The target is a DUF1150 family protein from Alphaproteobacteria.

Target sequence: MNNAENLTKTHLALPLAYVRRVHSRDLPPQIEVPEGVTDLYAIHGEDGEPLALVGDRKMAFAVARQNDYTPVSVH

Starting binder sequence: QRRYEVPAFIFVGPEDGDERYAVVMYTRRASPKKAESLLESIFRLALEEASSPSERERVRRNFREQREFIERWFRR

Structure prediction before any mutation:
Amino acid sequence: MNNAENLTKTHLALPLAYVRRVHSRDLPPQIEVPEGVTDLYAIHGEDGEPLALVGDRKMAFAVARQNDYTPVSVH
Amino acid sequence: QRRYEVPAFIFVGPEDGDERYAVVMYTRRASPKKAESLLESIFRLALEEASSPSERERVRRNFREQREFIERWFRR
Repeated sequence: MNNAENLTKTHLALPLAYVRRVHSRDLPPQIEVPEGVTDLYAIHGEDGEPLALVGDRKMAFAVARQNDYTPVSVH
Repeated sequence: QRRYEVPAFIFVGPEDGDERYAVVMYTRRASPKKAESLLESIFRLALEEASSPSERERVRRNFREQREFIERWFRR
């Protein structure tokens, strides 16, 4: 039963990081967002821990990858 | 929504019109080592995007200010 369809991965599995677009009004008030910025990108770990909040989706993915996460976009 | 306890802000573009902002977010339970790693990643990416000596200096100054903030935040 363990033929070619039993795919065993030998690669290290990096933890996921969830990247979600966040409206600035949903941020805590102590976070001062520059005027005119309405959308930010939040990076969270698998347990929901907030990691970072960036203004560019491409940057969010790069930051996650540089920190050994596999970024996944969520909506 | 999730409550953020330690907002750290890094503005990474020109003073006018750039939408590239970076914030390191963490709670009191977050690892300071992870917070520093995220900040360093944002700093390196911001330097790659900087196109002038004045932009690079602003990015370096913001990085120093954020590191000082993180050090004060996690000091016990």

All structures and outcomes here are computed rather than measured, so every statement about binding is a prediction from a modelled interface.

Step 1 is Ala22Gly, in the binder's second strand, where the alanine methyl rests against target Val54. Scored the Ala22Gly variant; predicted verdict beneficial. Glycine only grazes target Leu53 and Val54, so added contact does not explain the gain. The neighbouring binder residues pair with a target strand through their backbones, and removing the methyl may let the strands settle together more comfortably. Gly22 is carried forward in the new incumbent.

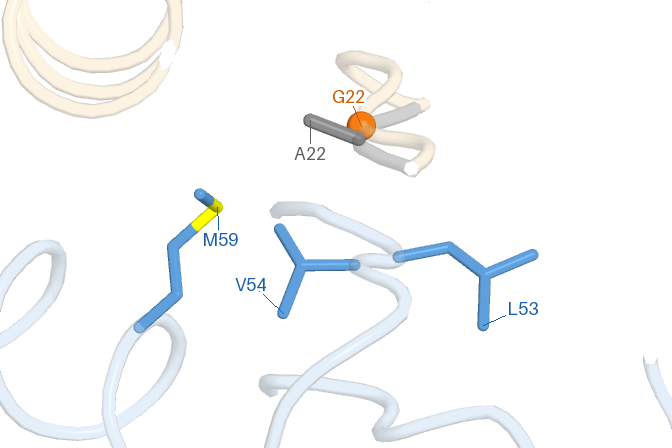
Ala22Gly beside target Leu53, Val54 and Met59, with the old side chain gray, the new one orange and the target's residues blue. Dashes in these pictures mark polar contacts in a single prediction; only those that persist from model to model count as bonds in the text.

Step 2 is Met25Ile, in the loop after that strand. The methionine lies along target Pro50, Leu51, Ala52 and Leu53, and its backbone hydrogen-bonds to that of Leu51. Met25Ile — predicted call: worse. Isoleucine keeps Pro50, Ala52 and Leu53 but loses both the packing and the hydrogen bond with Leu51. Elsewhere, binder Tyr4 loses its backbone hydrogen bond to target Gln30, and binder Val23 comes off target Leu53. A short side chain branched near the backbone probably fits this stretch less well than flexible methionine. Met25 stays.

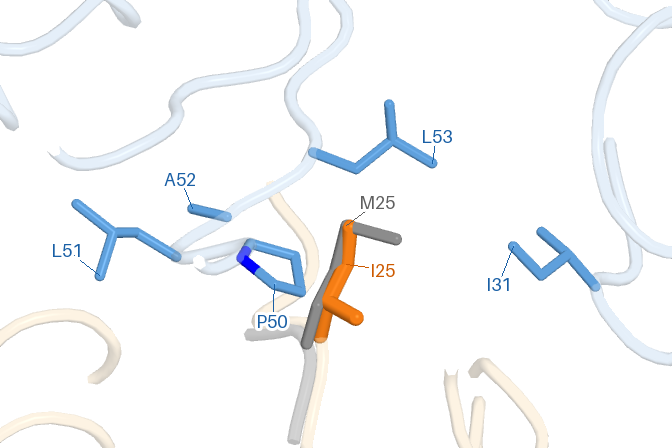
Met25Ile with target Ile31, Pro50, Leu51, Ala52 and Leu53.

Step 3 is Arg2Phe, near the binder's N-terminus. The arginine makes only glancing contact with the target loop of Asp47, Gly48, Glu49 and Pro50. The Arg2Phe variant is predicted to keep roughly the affinity of the incumbent. The ring packs against that same loop, to no evident advantage. Perhaps the extra packing is offset by losing a positive charge near acidic residues, or this end of the chain simply matters little. Arg2 stays.

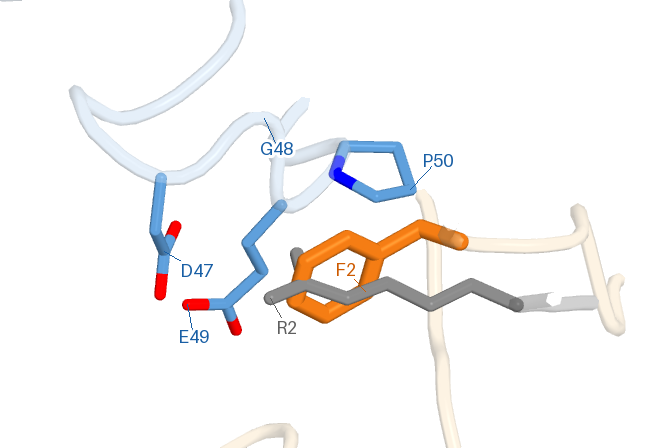
Arg2Phe with target Asp47, Gly48, Glu49 and Pro50, the old binder laid onto the new pose.

Step 4 is Leu45Glu, in the binder's first helix. The leucine sits against Met59, Ala62 and Val63 on a target helix. Scored the Leu45Glu variant; predicted verdict strongly detrimental. The variant has no reliable bound arrangement, so its contacts cannot be read. The likely problem is that a carboxylate on this nonpolar patch would give up water without finding a partner. The edit is dropped.

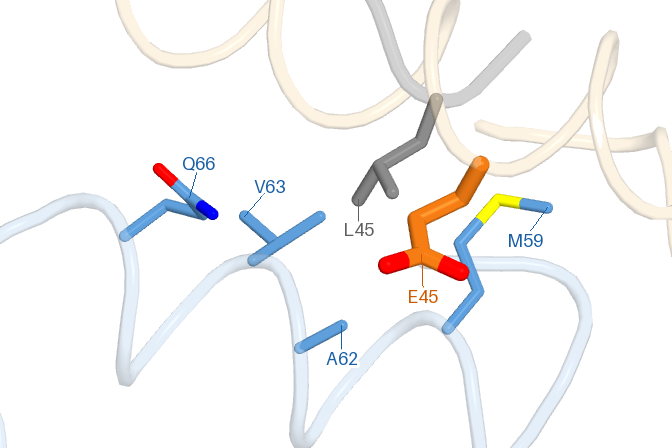
Leu45Glu with target Met59, Ala62, Val63 and Gln66.

Step 5 is Lys34His, toward the start of the same binder helix, where the lysine leans on target Tyr69. Lys34His — predicted call: much worse. Again the complex cannot be modelled with confidence. Histidine is shorter, stiffer and mostly uncharged, so it plausibly lacks the reach or the charge that lysine brings to the tyrosine. The incumbent keeps Lys34.

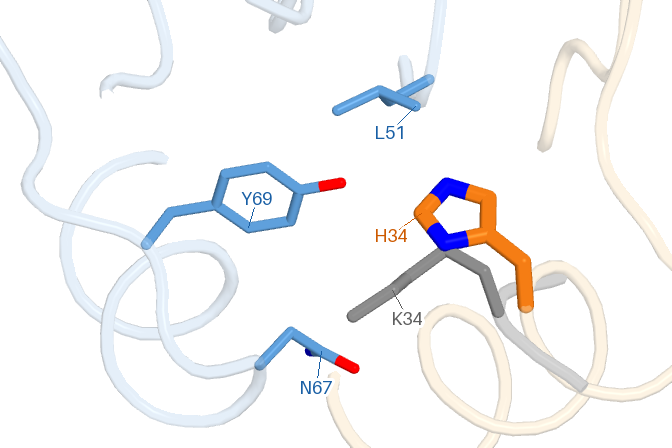
Lys34His with target Leu51, Asn67 and Tyr69, the variant laid onto the earlier design's pose.

Step 6 is Ala30Met, in the binder loop leading into that helix. The alanine has no consistent contact with the target. The Ala30Met variant is predicted to gain affinity for the target. Methionine reaches target Leu51, which binder Met25 also touches, and probably helps by covering more of that hydrophobic side chain. The binder's Tyr4 hydrogen bond to target Gln30 and its Val23 packing on target Leu53 disappear, as in step 2, which suggests that neither is essential. Met30 joins the incumbent.

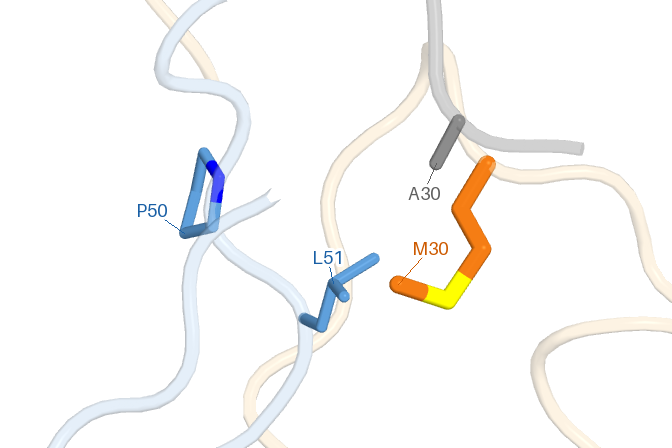
Ala30Met with target Pro50 and Leu51.

Step 7 is Thr27Trp, in the same binder loop, where the threonine rests on target Pro50. Scored the Thr27Trp variant; predicted verdict strongly detrimental. No trustworthy placement of the binder emerges. Aromatic rings often stack well on proline, but an indole may be too large for this spot or may distort the loop that also holds Met25 and Met30. Thr27 is retained.

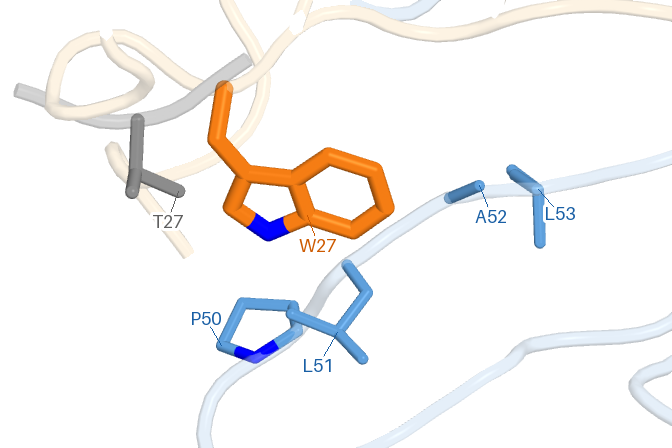
Thr27Trp with target Pro50, Leu51, Ala52 and Leu53.

Step 8 is Gly22Ile. The binder's glycine just brushes target Leu53, Val54 and Gly55. Gly22Ile — predicted call: much worse. The binding mode becomes too uncertain to describe. Together with step 1, this orders the position by size, with glycine ahead of alanine and isoleucine far behind. Although isoleucine normally suits a strand, the inference is that there is little room here for a side chain. Gly22 stays.

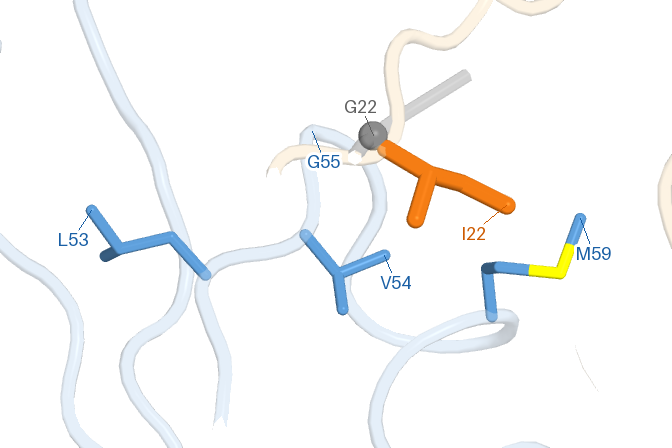
Gly22Ile with target Leu53, Val54, Gly55 and Met59.

Step 9 is Tyr21Phe/Val23Ala, on either side of that glycine. In the incumbent, Tyr21 touches target Met59, and Val23 makes a backbone hydrogen bond with target Leu53. The Tyr21Phe/Val23Ala variant is predicted to gain affinity for the target. Phe21 lies among target Pro34, Val37, Leu40, Val54 and Gly55, and its backbone bonds to that of Gly55. Ala23 preserves the bond to Leu53. A ring without a hydroxyl may sit more easily in this nonpolar pocket, and the smaller residue at 23 may make room, but neither edit is tested alone and the credit cannot be divided. Both are carried forward.

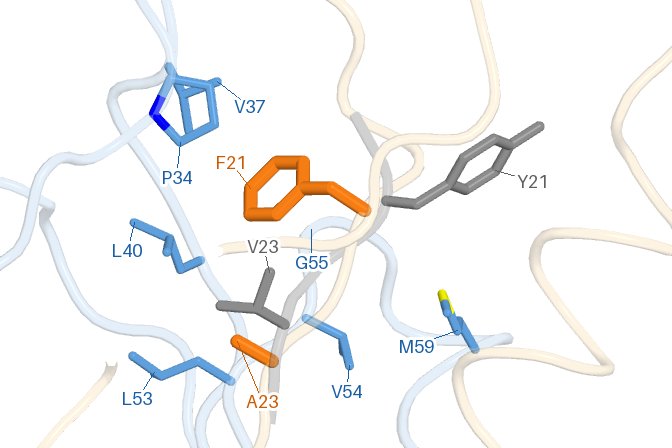
Tyr21Phe/Val23Ala with target Pro34, Val37, Leu40, Leu53, Val54, Gly55 and Met59.

Step 10 is Val6Trp, in the binder's N-terminal loop, where the valine packs against target Ile31. Scored the Val6Trp variant; predicted verdict detrimental. Tryptophan contacts target Gln30 instead of Ile31. Binder Glu19 picks up target Val37, while binder Phe21 loses target Val54. The large ring seems to trade away a compact hydrophobic contact and to disturb the pocket around Phe21. The edit is not kept.

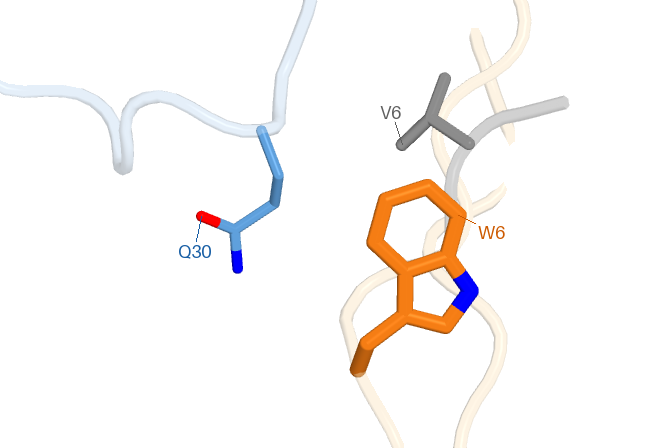
Val6Trp with target Gln30, the old binder laid onto the new pose.

Step 11 is Val6Tyr, replacing the same valine against target Ile31. Val6Tyr — predicted call: much worse. Tyrosine does stay on Ile31, but binder Phe21 loses both Val37 and Val54 of the target. Keeping the local contact is evidently not enough. Both aromatics at position 6 loosen Phe21, so their bulk probably shifts how the binder meets the target, and the greater loosening here may account for the larger drop. Val6 remains.

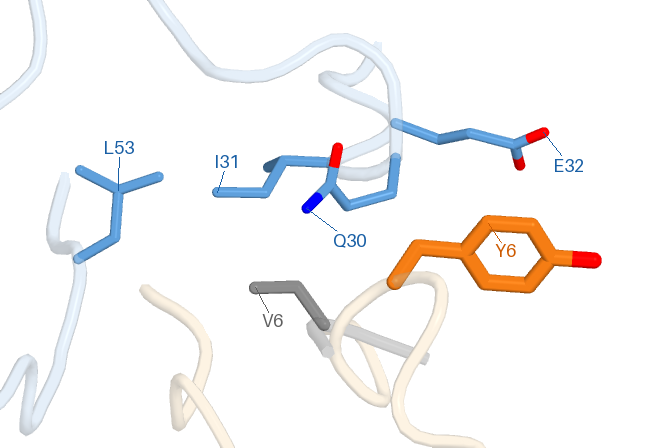
Val6Tyr with target Gln30, Ile31, Glu32 and Leu53.

Step 12 is Lys34Arg. In the present incumbent, the lysine hydrogen-bonds to target Tyr69. The Lys34Arg variant is predicted to gain affinity for the target. Arginine keeps a hydrogen bond and also packs against the tyrosine. Its flat guanidinium group is well suited to doing both at once, and it preserves the length and positive charge that histidine lacks in step 5. Arg34 enters the incumbent.

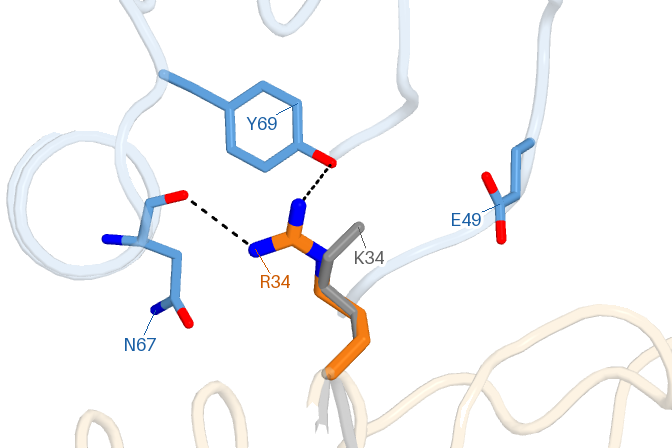
Lys34Arg with target Glu49, Asn67 and Tyr69.

Step 13 is Leu45Asn, at the binder leucine that covers target Met59, Ala62 and Val63. Scored the Leu45Asn variant; predicted verdict strongly detrimental. Asparagine still touches Met59 and forms a hydrogen bond to target Gln66, but gives up Ala62 and Val63. Binder Ile42 moves from target Met59 to Val63, and binder Glu49 comes close to the like-charged target Asp56. Farther off, binder Phe9 loses target Leu40 and binder Phe21 loses target Pro34. With a neutral polar residue faring badly just as a charged one does, this site appears to need a hydrophobic side chain, and a new hydrogen bond does not compensate. Leu45 stays.

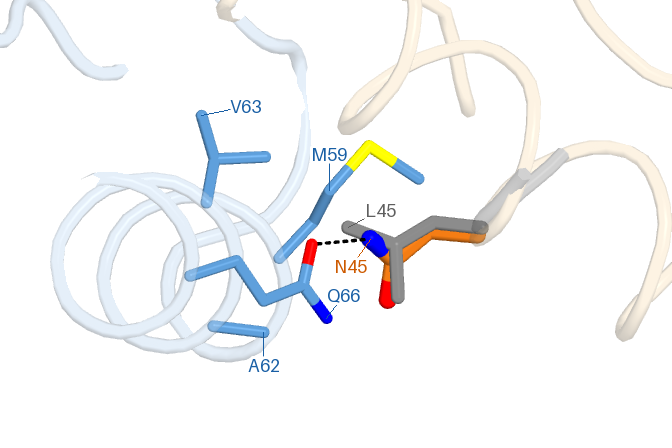
Leu45Asn with target Met59, Ala62, Val63 and Gln66.

Step 14 is Glu19Thr/Met25Ile. Binder Glu19, in a loop, has no lasting target contact, while Met25 still runs along target Pro50 to Leu53 with its backbone bonded to Leu51. Glu19Thr/Met25Ile — predicted call: worse. Thr19 also stays clear of the target, and this time Ile25 keeps all of methionine's partners, including the hydrogen bond. The only contact lost is between binder Phe9 and target Ile31. The result agrees with step 2 and hints that isoleucine's cost goes beyond the bond lost there, although a contribution from Thr19 cannot be excluded. Neither edit is kept.

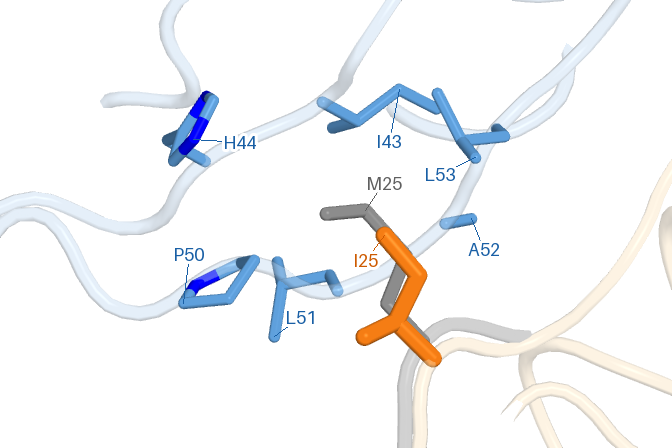
Met25Ile with target Ile43, His44, Pro50, Leu51, Ala52 and Leu53.

Step 15 is Ile10Gln, in the binder's first strand, at a residue with no persistent target contact. The Ile10Gln variant is predicted to lose much of its affinity for the target. Glutamine makes no steady contact either, yet binder Tyr4 loses target Pro28 and Ile31, and binder Phe9 loses target Leu40. The effect is probably indirect: isoleucine favors strands and may support the fold that presents those aromatic residues. Ile10 is retained.

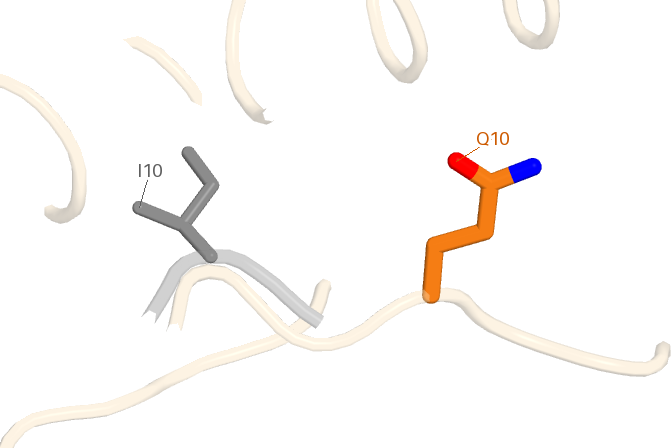
Ile10Gln, the old binder laid onto the new pose, with no target residue near enough to be drawn.

Step 16 is Ser37Gly, in the binder's first helix, where the serine hydrogen-bonds to target Asn67. Scored the Ser37Gly variant; predicted verdict detrimental. Glycine makes only faint contact with Asn67. The missing hydrogen bond is the likely cause, and glycine's tendency to destabilize helices may add to it. Ser37 stays.

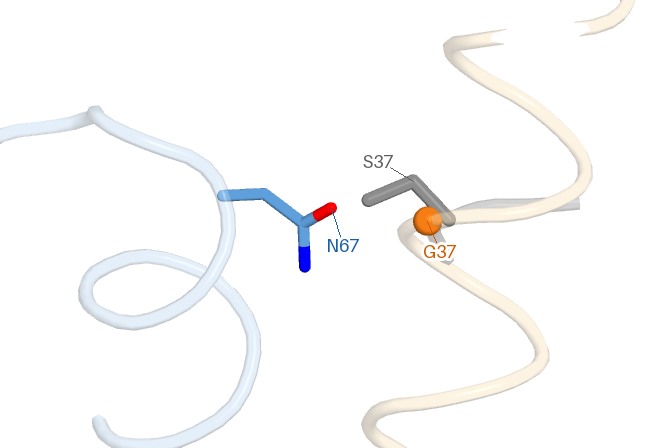
Ser37Gly with target Asn67.

The best design overall is the incumbent from step 12, which carries Tyr21Phe/Ala22Gly/Val23Ala/Ala30Met/Lys34Arg. It is predicted to bind far better than the starting design, and its interface is modelled with confidence.

Final binder sequence: QRRYEVPAFIFVGPEDGDERFGAVMYTRRMSPKRAESLLESIFRLALEEASSPSERERVRRNFREQREFIERWFRR

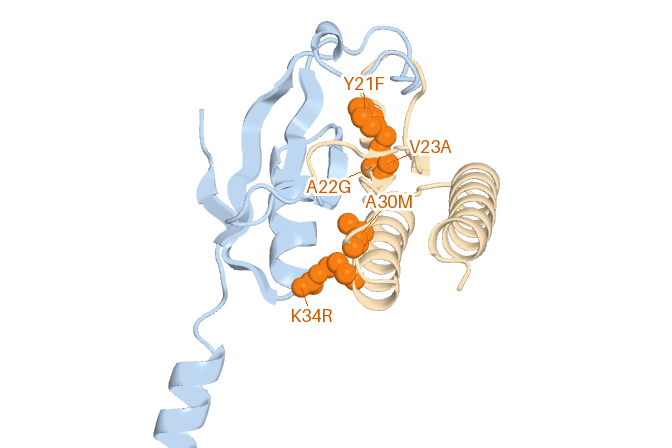
The whole final complex, with the target pale blue, the binder pale orange and the side chains that differ from the start shown as orange spheres.

The predictions favor a binder that pairs closely with the target strand from Leu51 to Gly55, through backbone hydrogen bonds at binder positions 21, 23 and 25. Position 22 does best as glycine. Phe21, favored together with a small Ala23, fills the nonpolar pocket around target Pro34, Val37, Leu40 and Val54. Flexible methionines at binder positions 25 and 30 cover target Leu51, and a compact Thr27 meets target Pro50.

Along the binder helix, the predictions favor a long, positively charged Arg34 against target Tyr69, a hydrogen-bonding Ser37 at target Asn67, and a hydrophobic Leu45 on target Met59, Ala62 and Val63. On the other flank, a small nonpolar Val6 joins binder Tyr4 and Phe9 around target Ile31, probably supported by Ile10. Binder Leu38 and Ser41 also contact the target helix, and binder Arg29 forms a salt bridge with target Asp47, but these go untested.

The predictions disfavor large aromatics at binder positions 6 and 27, isoleucine at 22 or 25, polar replacements at 10 or 45, histidine at 34 and glycine at 37. Extra packing at position 2 brings no expected benefit, and a new contact seems worth having only when the rest of the interface stays seated.